The target is an endo-arabinase from Bacteroidota.

Target sequence: MKKIFFLLLFSVSIGFAQSEEEAIIALLEKESATWRSGDIKAHADCWSIKPYSRILVSTQQGNSIDVPPAIMLNPPANMMGNGGTSKNSNYKMNINGANAWVSHDEESTTQEGITSYTYELRILEKIDGEWKLVGQSIHPRKIE

Starting nanobody, numbered sequentially along the chain: EVQLVESGGGLVQAGGSLRLSCVASGIGANVYFMAWYRQPPGNERDWVATIVLEGLRYADSVKGRFTVSRDNAKNTLYLQMNSLEPEDTATYYCWDIIKKIWGQGTLVTVSS

Predicted complex (target, then binder):
């Protein structure tokens, strides 16, 4: 009886520690995938836009573009994808209470077969028990 | 402050080709978040194509016939239109997705 209780408590503790990192990765993969598929509502559900939210995009030609964050909630028609895939990898994250910042690599392939490569910096907050994106910075990654 | 000016429209026979240009000018002009629309006579504006960074999308009616490209050094967006049909007759507009700015349009007439 007593040994079974001890094992169950230990298993529950381990599961909770991993679930925060897994929840953040699942959120980020959902956001990338729903942008590609063009699912406006599911993509918007990944975001919580705040007065301090920024979405900054660098280009391979050295331009910097300040994208209005409201676009993540209601993008103009046909700005999102209509199929294709994304692959996120090389996650590095710091979780501090209800705040997290995450970097990862992304390979994004359109339905037409065009692949782009980026470094992504993602800023997240836990709101009502759920992780949400509040900011993003996108940087092109050269592949030779 | 940013302005978009389309050019390259005209009269072309069915099966022909035409290349449209859209020049963005003014402080902060760029062509990274752009779309092409067209308005057939007596109809609403219809989406033709979108270019967001490196991502390209096309309306089904133009896939395989139309190609979008840009020259970032010239702040210019292009629409190459091949295998033109009379139903492609329209005024063509470029649109800046971020700044929500329309160009003045350029008329394409495709004769049968």
């Amino acid at each position: 009886m007593k040994k079974i209780f001890f094992l169950l408590l230990f298993s529950v503790s381990i599961g909770f520690a991993q679930s925060e990192e897994e929840a953040i990765i699942a959120l980020l993969e959902k956001e990338s995938a729903t942008w590609r598929s063009g699912d406006i509502k599911a993509h918007a559900d990944c975001w919580s836009i705040k007065p301090y939210s920024r979405i900054l995009v660098s280009t391979q030609q050295g331009n910097s573009i300040d994208v209005p964050p409201a676009i993540m909630l209601n993008p103009p028609a046909n700005m999102m994808g209509n199929g294709g895939t994304s692959k996120n990898s090389n996650y590095k994250m710091n979780i501090n209470g209800a705040n997290a910042w995450v970097s990862h690599d992304e390979e994004s392939t359109t339905q037409e077969g065009i692949t782009s490569y980026t470094y992504e910096l993602r800023i997240l907050e836990k709101i009502d028990g759920e992780w949400k994106l509040v900011g993003q910075s996108i940087h092109p990654r050269k592949i030779e | 402050e940013v302005q978009l000016v389309e050019s390259g429209g005209g009269l072309v026979q069915a099966g022909g080709s035409l290349r449209l240009s859209c020049v963005a000018s003014g402080i902060g002009a760029n062509v990274y978040f752009m779309a092409w629309y067209r308005q057939p006579p007596g109809n609403e504006r219809d989406w033709v194509a979108t270019i967001v960074l490196e991502g390209l999308r096309y309306a089904d009616s133009v896939k395989g016939r139309f190609t979008v490209s840009r020259d970032n050094a010239k702040n210019t967006l292009y629409l190459q239109m091949n295998s033109l049909e009379p139903e492609d007759t329209a005024t063509y507009y470029c649109w800046d997705i971020i700044k929500k700015i329309w160009g003045q349009g350029t008329l394409v007439t495709v004769s049968s």

Every structure and outcome here comes from computed predictions, not from measurements.

## Round 1: Y32H and R57Q

What do Y32H and R57Q together do to the binder's affinity? They lower it sharply, the prediction says.

In the starting design, CDR1's Tyr32 hydrogen-bonds to the target's Thr59, Gln61 and Asn63 and rests against Ile65. CDR2's Arg57 lies along the target's Asn78, Gly81 and Asn82 and bonds to the Met80 backbone. Shorter side chains may fail to reach these partners, but the variant cannot be placed reliably, and neither swap can be blamed alone. The starting design remains the template, the best so far and the base for the next swap.

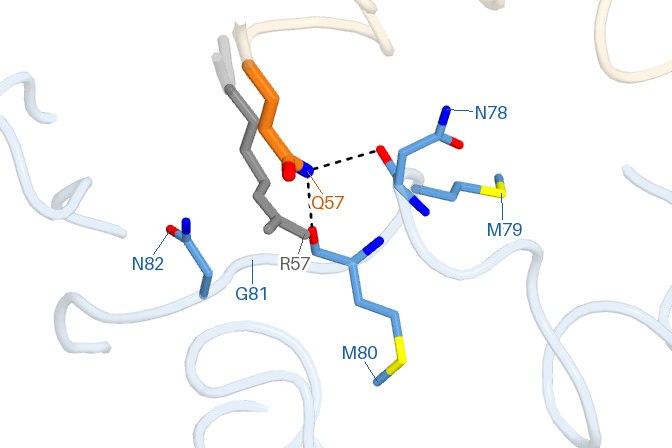
R57Q, with the old side chain gray, the new one orange, and target residues Asn78 to Asn82 blue. In every panel, a dashed line is a polar contact in that particular model; the text follows the consensus of the predictions, so the two can differ.

## Round 2: I97Y

Would the I97Y variant lose grip on the target? No, its predicted grip tightens.

Ile97, in CDR3, touches the target's Pro76, while tyrosine reaches both Pro76 and Met79. A broad ring plausibly covers these nonpolar side chains better. Elsewhere, the binder's Phe33 gains contact with target Val57, and its Val52 eases away from Met79. I97Y joins the template.

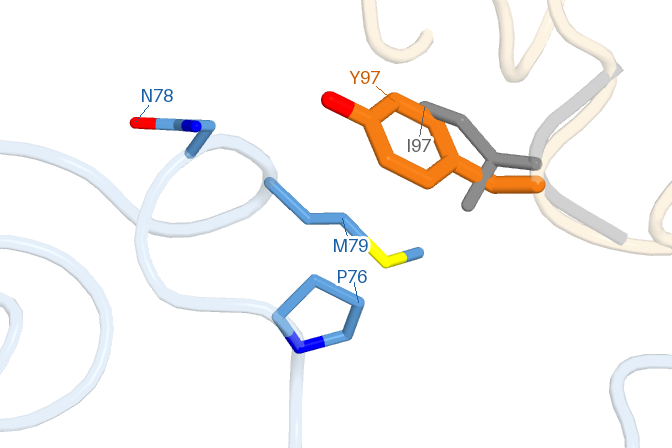
I97Y beside target Pro76, Asn78 and Met79.

## Round 3: I98M

Where does I98M land relative to the template? Below it, in predicted binding.

CDR3's Ile98 sits against the target's Val67 and Pro68. Methionine keeps Val67 but trades Pro68 for Ile71 and Met79, and the binder's Phe33 loses target Val57. Perhaps a stiff, branched side chain suits this spot better than a flexible one.

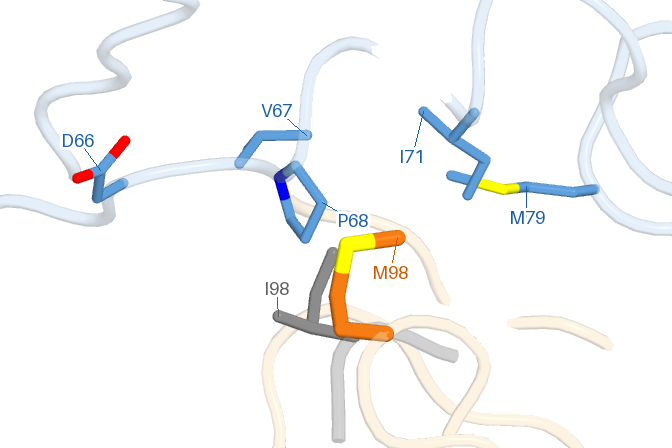
I98M with target Val67, Pro68, Ile71 and Met79.

## Round 4: L56F

Is L56F beneficial, detrimental or neutral? Neutral, as computed.

CDR2's Leu56 leans on the target's Ile114. Phenylalanine gives that up and only grazes target Glu112, while the binder's Arg57 gains a hydrogen bond to the target's Asn78 backbone. These changes may cancel, and the template keeps leucine.

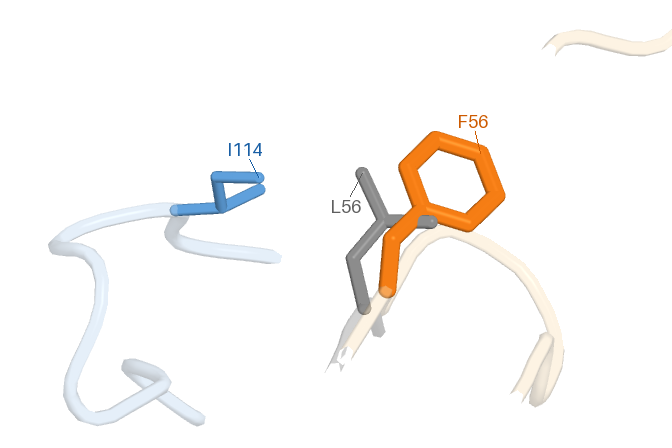
L56F beside target Ile114.

## Round 5: Y97V

If Y97V were made, would binding suffer? Yes, it is predicted to.

Valine still meets the target's Pro76 and Met79, as tyrosine does, and neighboring contacts shift in both directions. Having the same partners need not mean covering them equally well, and the smaller side chain probably buries less of their surface. Tyr97 stays.

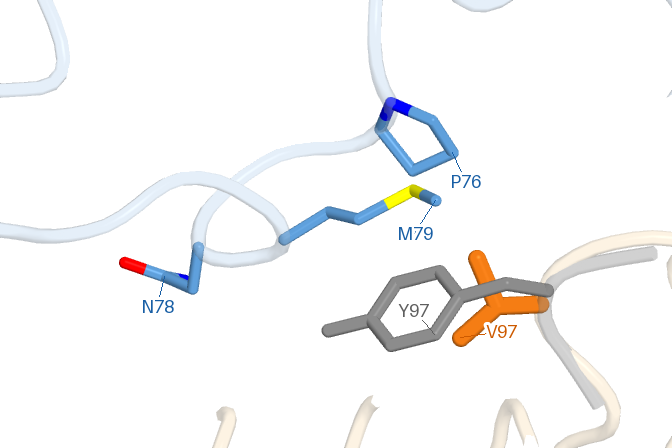
Y97V with target Pro76, Asn78 and Met79.

## Round 6: V52P

What does V52P do to affinity? It lowers the predicted affinity.

Valine and proline alike only brush the target's Met79 from this CDR2 position. The differences lie elsewhere: the binder's Phe33 and Leu56 lose target Val67 and Ile114, respectively, although its Glu54 gains a hydrogen bond to target Ser116. Proline restricts the backbone and may reshape the loop. The template keeps valine.

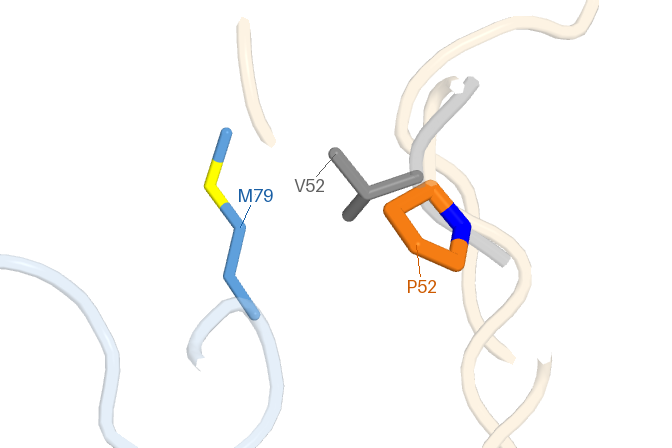
V52P near target Met79.

## Round 7: Y97Q and I98V

Would a variant with both Y97Q and I98V lose grip? Yes, its modelled grip loosens greatly.

Gln97 retains the target's Pro76 and Met79, but offers them a polar amide in place of a ring. Val98 keeps target Pro68 and loses Val67, and the binder's Thr50 lets go of target Asn78. This round alone cannot divide the loss between the swaps, and neither is kept.

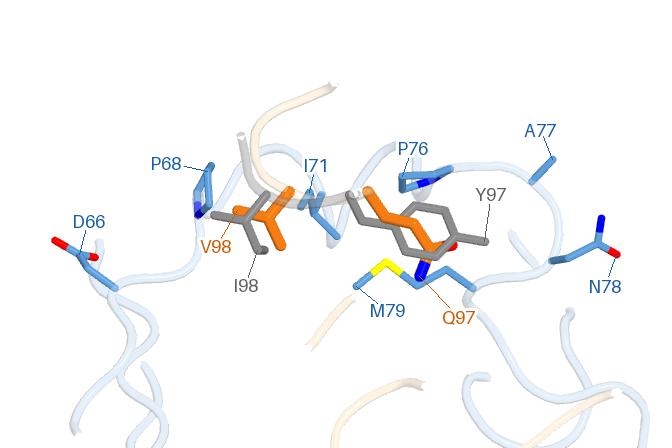
Y97Q and I98V with target residues including Pro68, Pro76, Asn78 and Met79.

## Round 8: I98V

Where does I98V alone land relative to the template? On par, by prediction.

Valine, branched like isoleucine, preserves contact with the target's Val67 and Pro68. That points to Y97Q as the main cost in the previous round, though the two swaps may aggravate each other. The template retains Ile98.

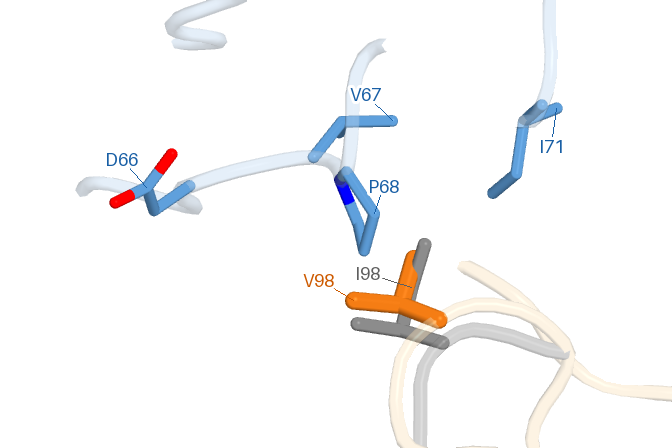
I98V with target Asp66, Val67, Pro68 and Ile71.

## Round 9: Y58R

Which word fits Y58R: beneficial, detrimental or neutral? Beneficial, according to the prediction.

Tyr58, in CDR2, has no lasting contact with the target. Arginine lies against the target's Glu112, forms a salt bridge with it, and adds a hydrogen bond through its own backbone. Pairing opposite charges is the likely source of the gain.

New hydrogen bonds also link the binder's Tyr37 and Arg57 to target Asn78, and its Leu56 backbone to target Thr110, while Arg57 loses its bond to target Ala77. Y58R joins the template.

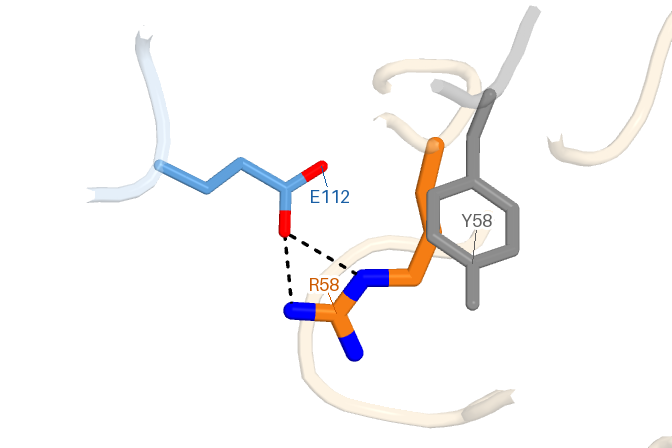
Y58R beside target Glu112.

## Round 10: M34V

Would binding suffer with M34V? Yes, computed binding weakens.

Neither methionine nor valine at this CDR1 position holds a contact with the target, so the contacts do not explain the loss. Met34 may support the loop from within, and it stays.

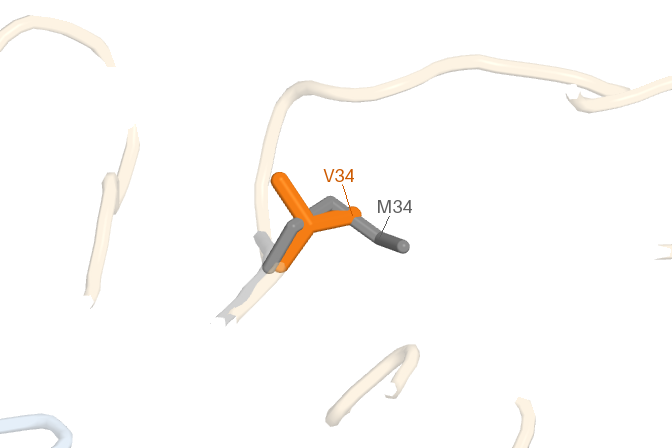
M34V, with no target residue close enough to draw.

## Round 11: Y97T

What does Y97T do to affinity? It is expected to lower it.

In the current template, Tyr97 spans the target's Pro76, Asn78 and Met79 and hydrogen-bonds to the Asn78 backbone. Threonine reaches only Pro76, and the binder's Tyr37 and Thr50 also lose their bonds to Asn78. It seems too small to hold this target loop, and the swap is dropped.

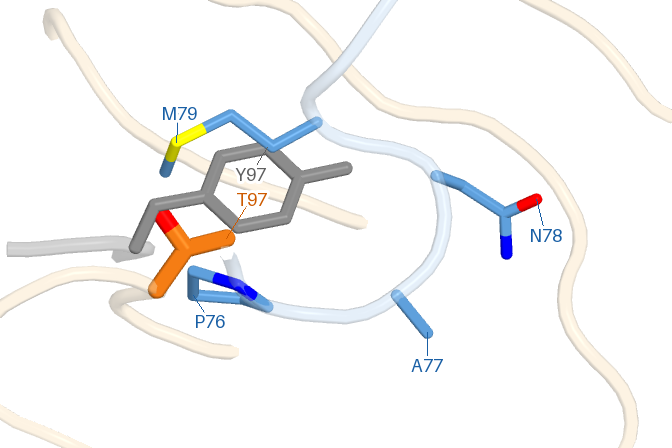
Y97T with target residues Pro76 to Met79.

## Round 12: Y97N

Would the Y97N variant lose grip? Yes, its predicted grip loosens.

Asparagine touches the target's Pro76 and Met79 and hydrogen-bonds to Asn78, but lacks tyrosine's packing against Asn78 and its bond to that backbone. Among other shifts, the binder's Asn30, Asn72 and Ile98 lose target Ile65, Gln61 and Val67, respectively. Hydrogen bonding apparently cannot stand in for the ring, and Tyr97 remains.

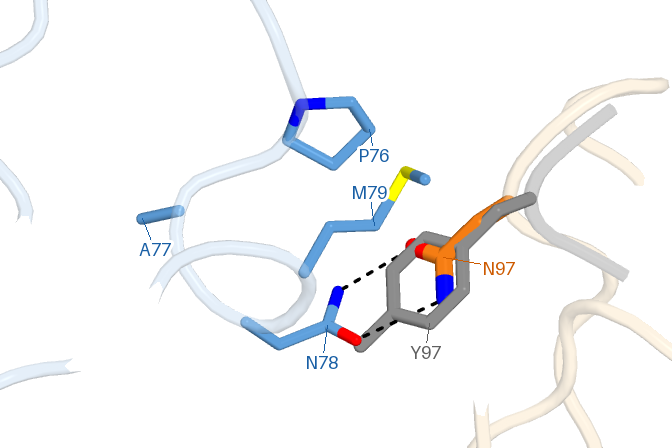
Y97N with target residues Pro76 to Met79.

## Round 13: L56F

Where does L56F land now that the template carries Arg58? On par with it, in predicted binding.

Both residues bond to the target's Thr110 through their backbone, which needs no particular side chain. Phenylalanine adds contact with target Glu112 and Ile114, but the binder's Arg57 loses its hydrogen bond to target Asn82, possibly offsetting the gain. Leu56 stays.

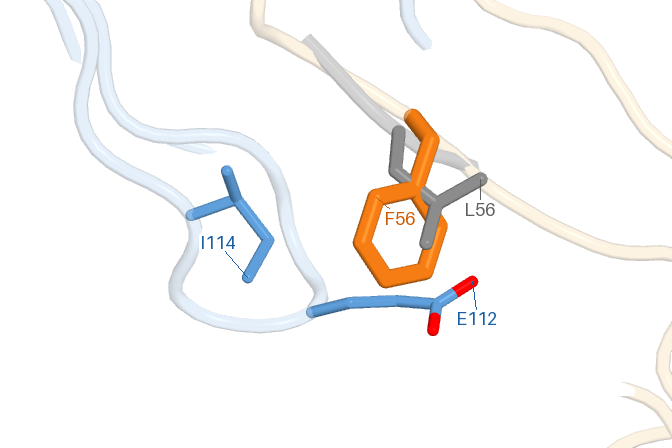
L56F beside target Glu112 and Ile114.

## Round 14: K100N

Should we call K100N beneficial, detrimental or neutral? The prediction says neutral.

Neither lysine nor asparagine at this CDR3 position engages the target consistently, so the positive charge appears dispensable. The template is unchanged.

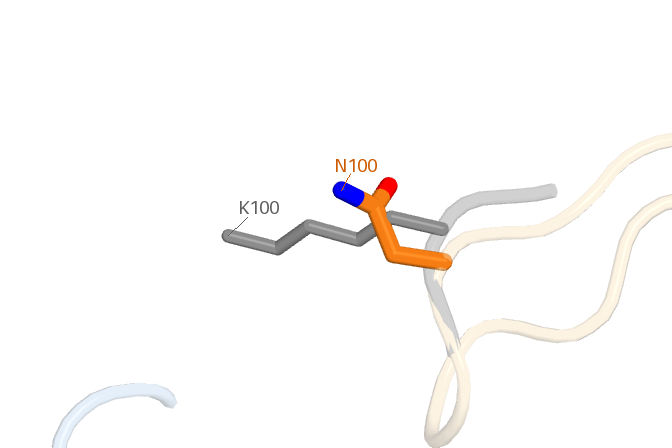
K100N, with no target residue near enough to show.

## Round 15: W95M and K100N

If W95M and K100N were made together, would binding suffer? No, predicted binding improves.

CDR3's Trp95 has no regular partner on the target, and methionine only skims target Pro76. The binder's position 100 stays out of contact. Since K100N alone is neutral, W95M is the likelier cause, though it is never tried by itself. The contacts do not explain the gain; removing a bulky ring might let CDR3 settle better. Both swaps enter the template.

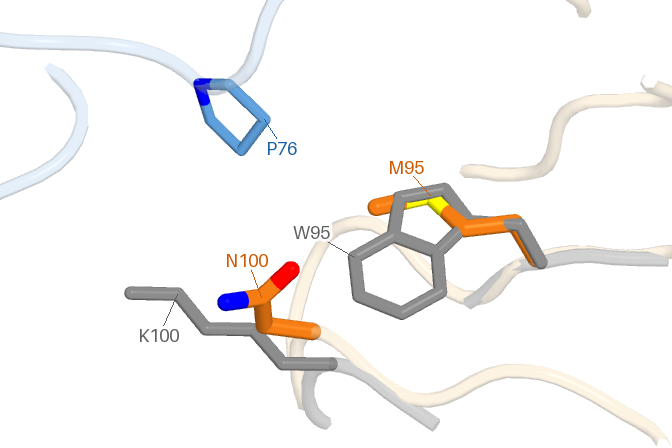
W95M and K100N, with target Pro76.

## What does this target want?

The best design carries Y58R, W95M, I97Y and K100N, and is predicted to bind far better than the start.

Final sequence: EVQLVESGGGLVQAGGSLRLSCVASGIGANVYFMAWYRQPPGNERDWVATIVLEGLRRADSVKGRFTVSRDNAKNTLYLQMNSLEPEDTATYYCMDYIKNIWGQGTLVTVSS

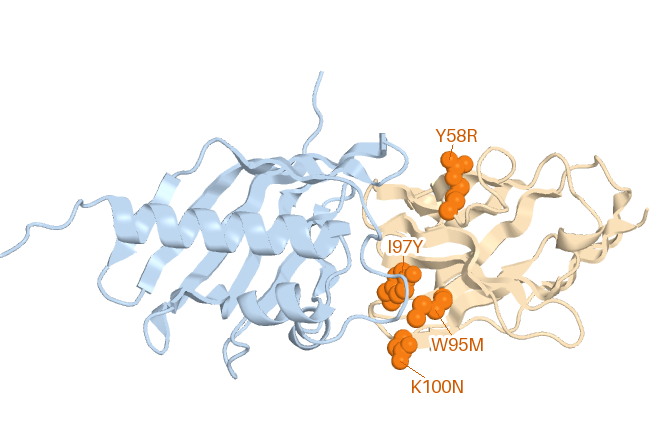
The final complex, with the target pale blue, the binder pale orange and the changed side chains as orange spheres.

The predictions favor a binder that holds three patches. At the target's loop from Pro76 to Asn82, they favor tyrosine at binder position 97, offering a broad ring and a hydrogen bond, alongside the binder's Tyr37, Trp47, Thr50 and Arg57. Along the target's Thr110 to Ser116, they favor a positive Arg58 opposite target Glu112, with CDR2's backbone supplying further hydrogen bonds. Against the target's Val57, Thr59, Ile65 and Val67, the binder presents aromatic Tyr32 and Phe33 and a branched, nonpolar residue at 98, where isoleucine and valine fare alike.

Elsewhere in the binder, the predictions accept leucine or phenylalanine at 56 and favor methionine at 95, at least together with Asn100. They disfavor smaller, nonaromatic residues at 97, methionine at 98, proline at 52, valine at 34, and the pairing of Y32H with R57Q.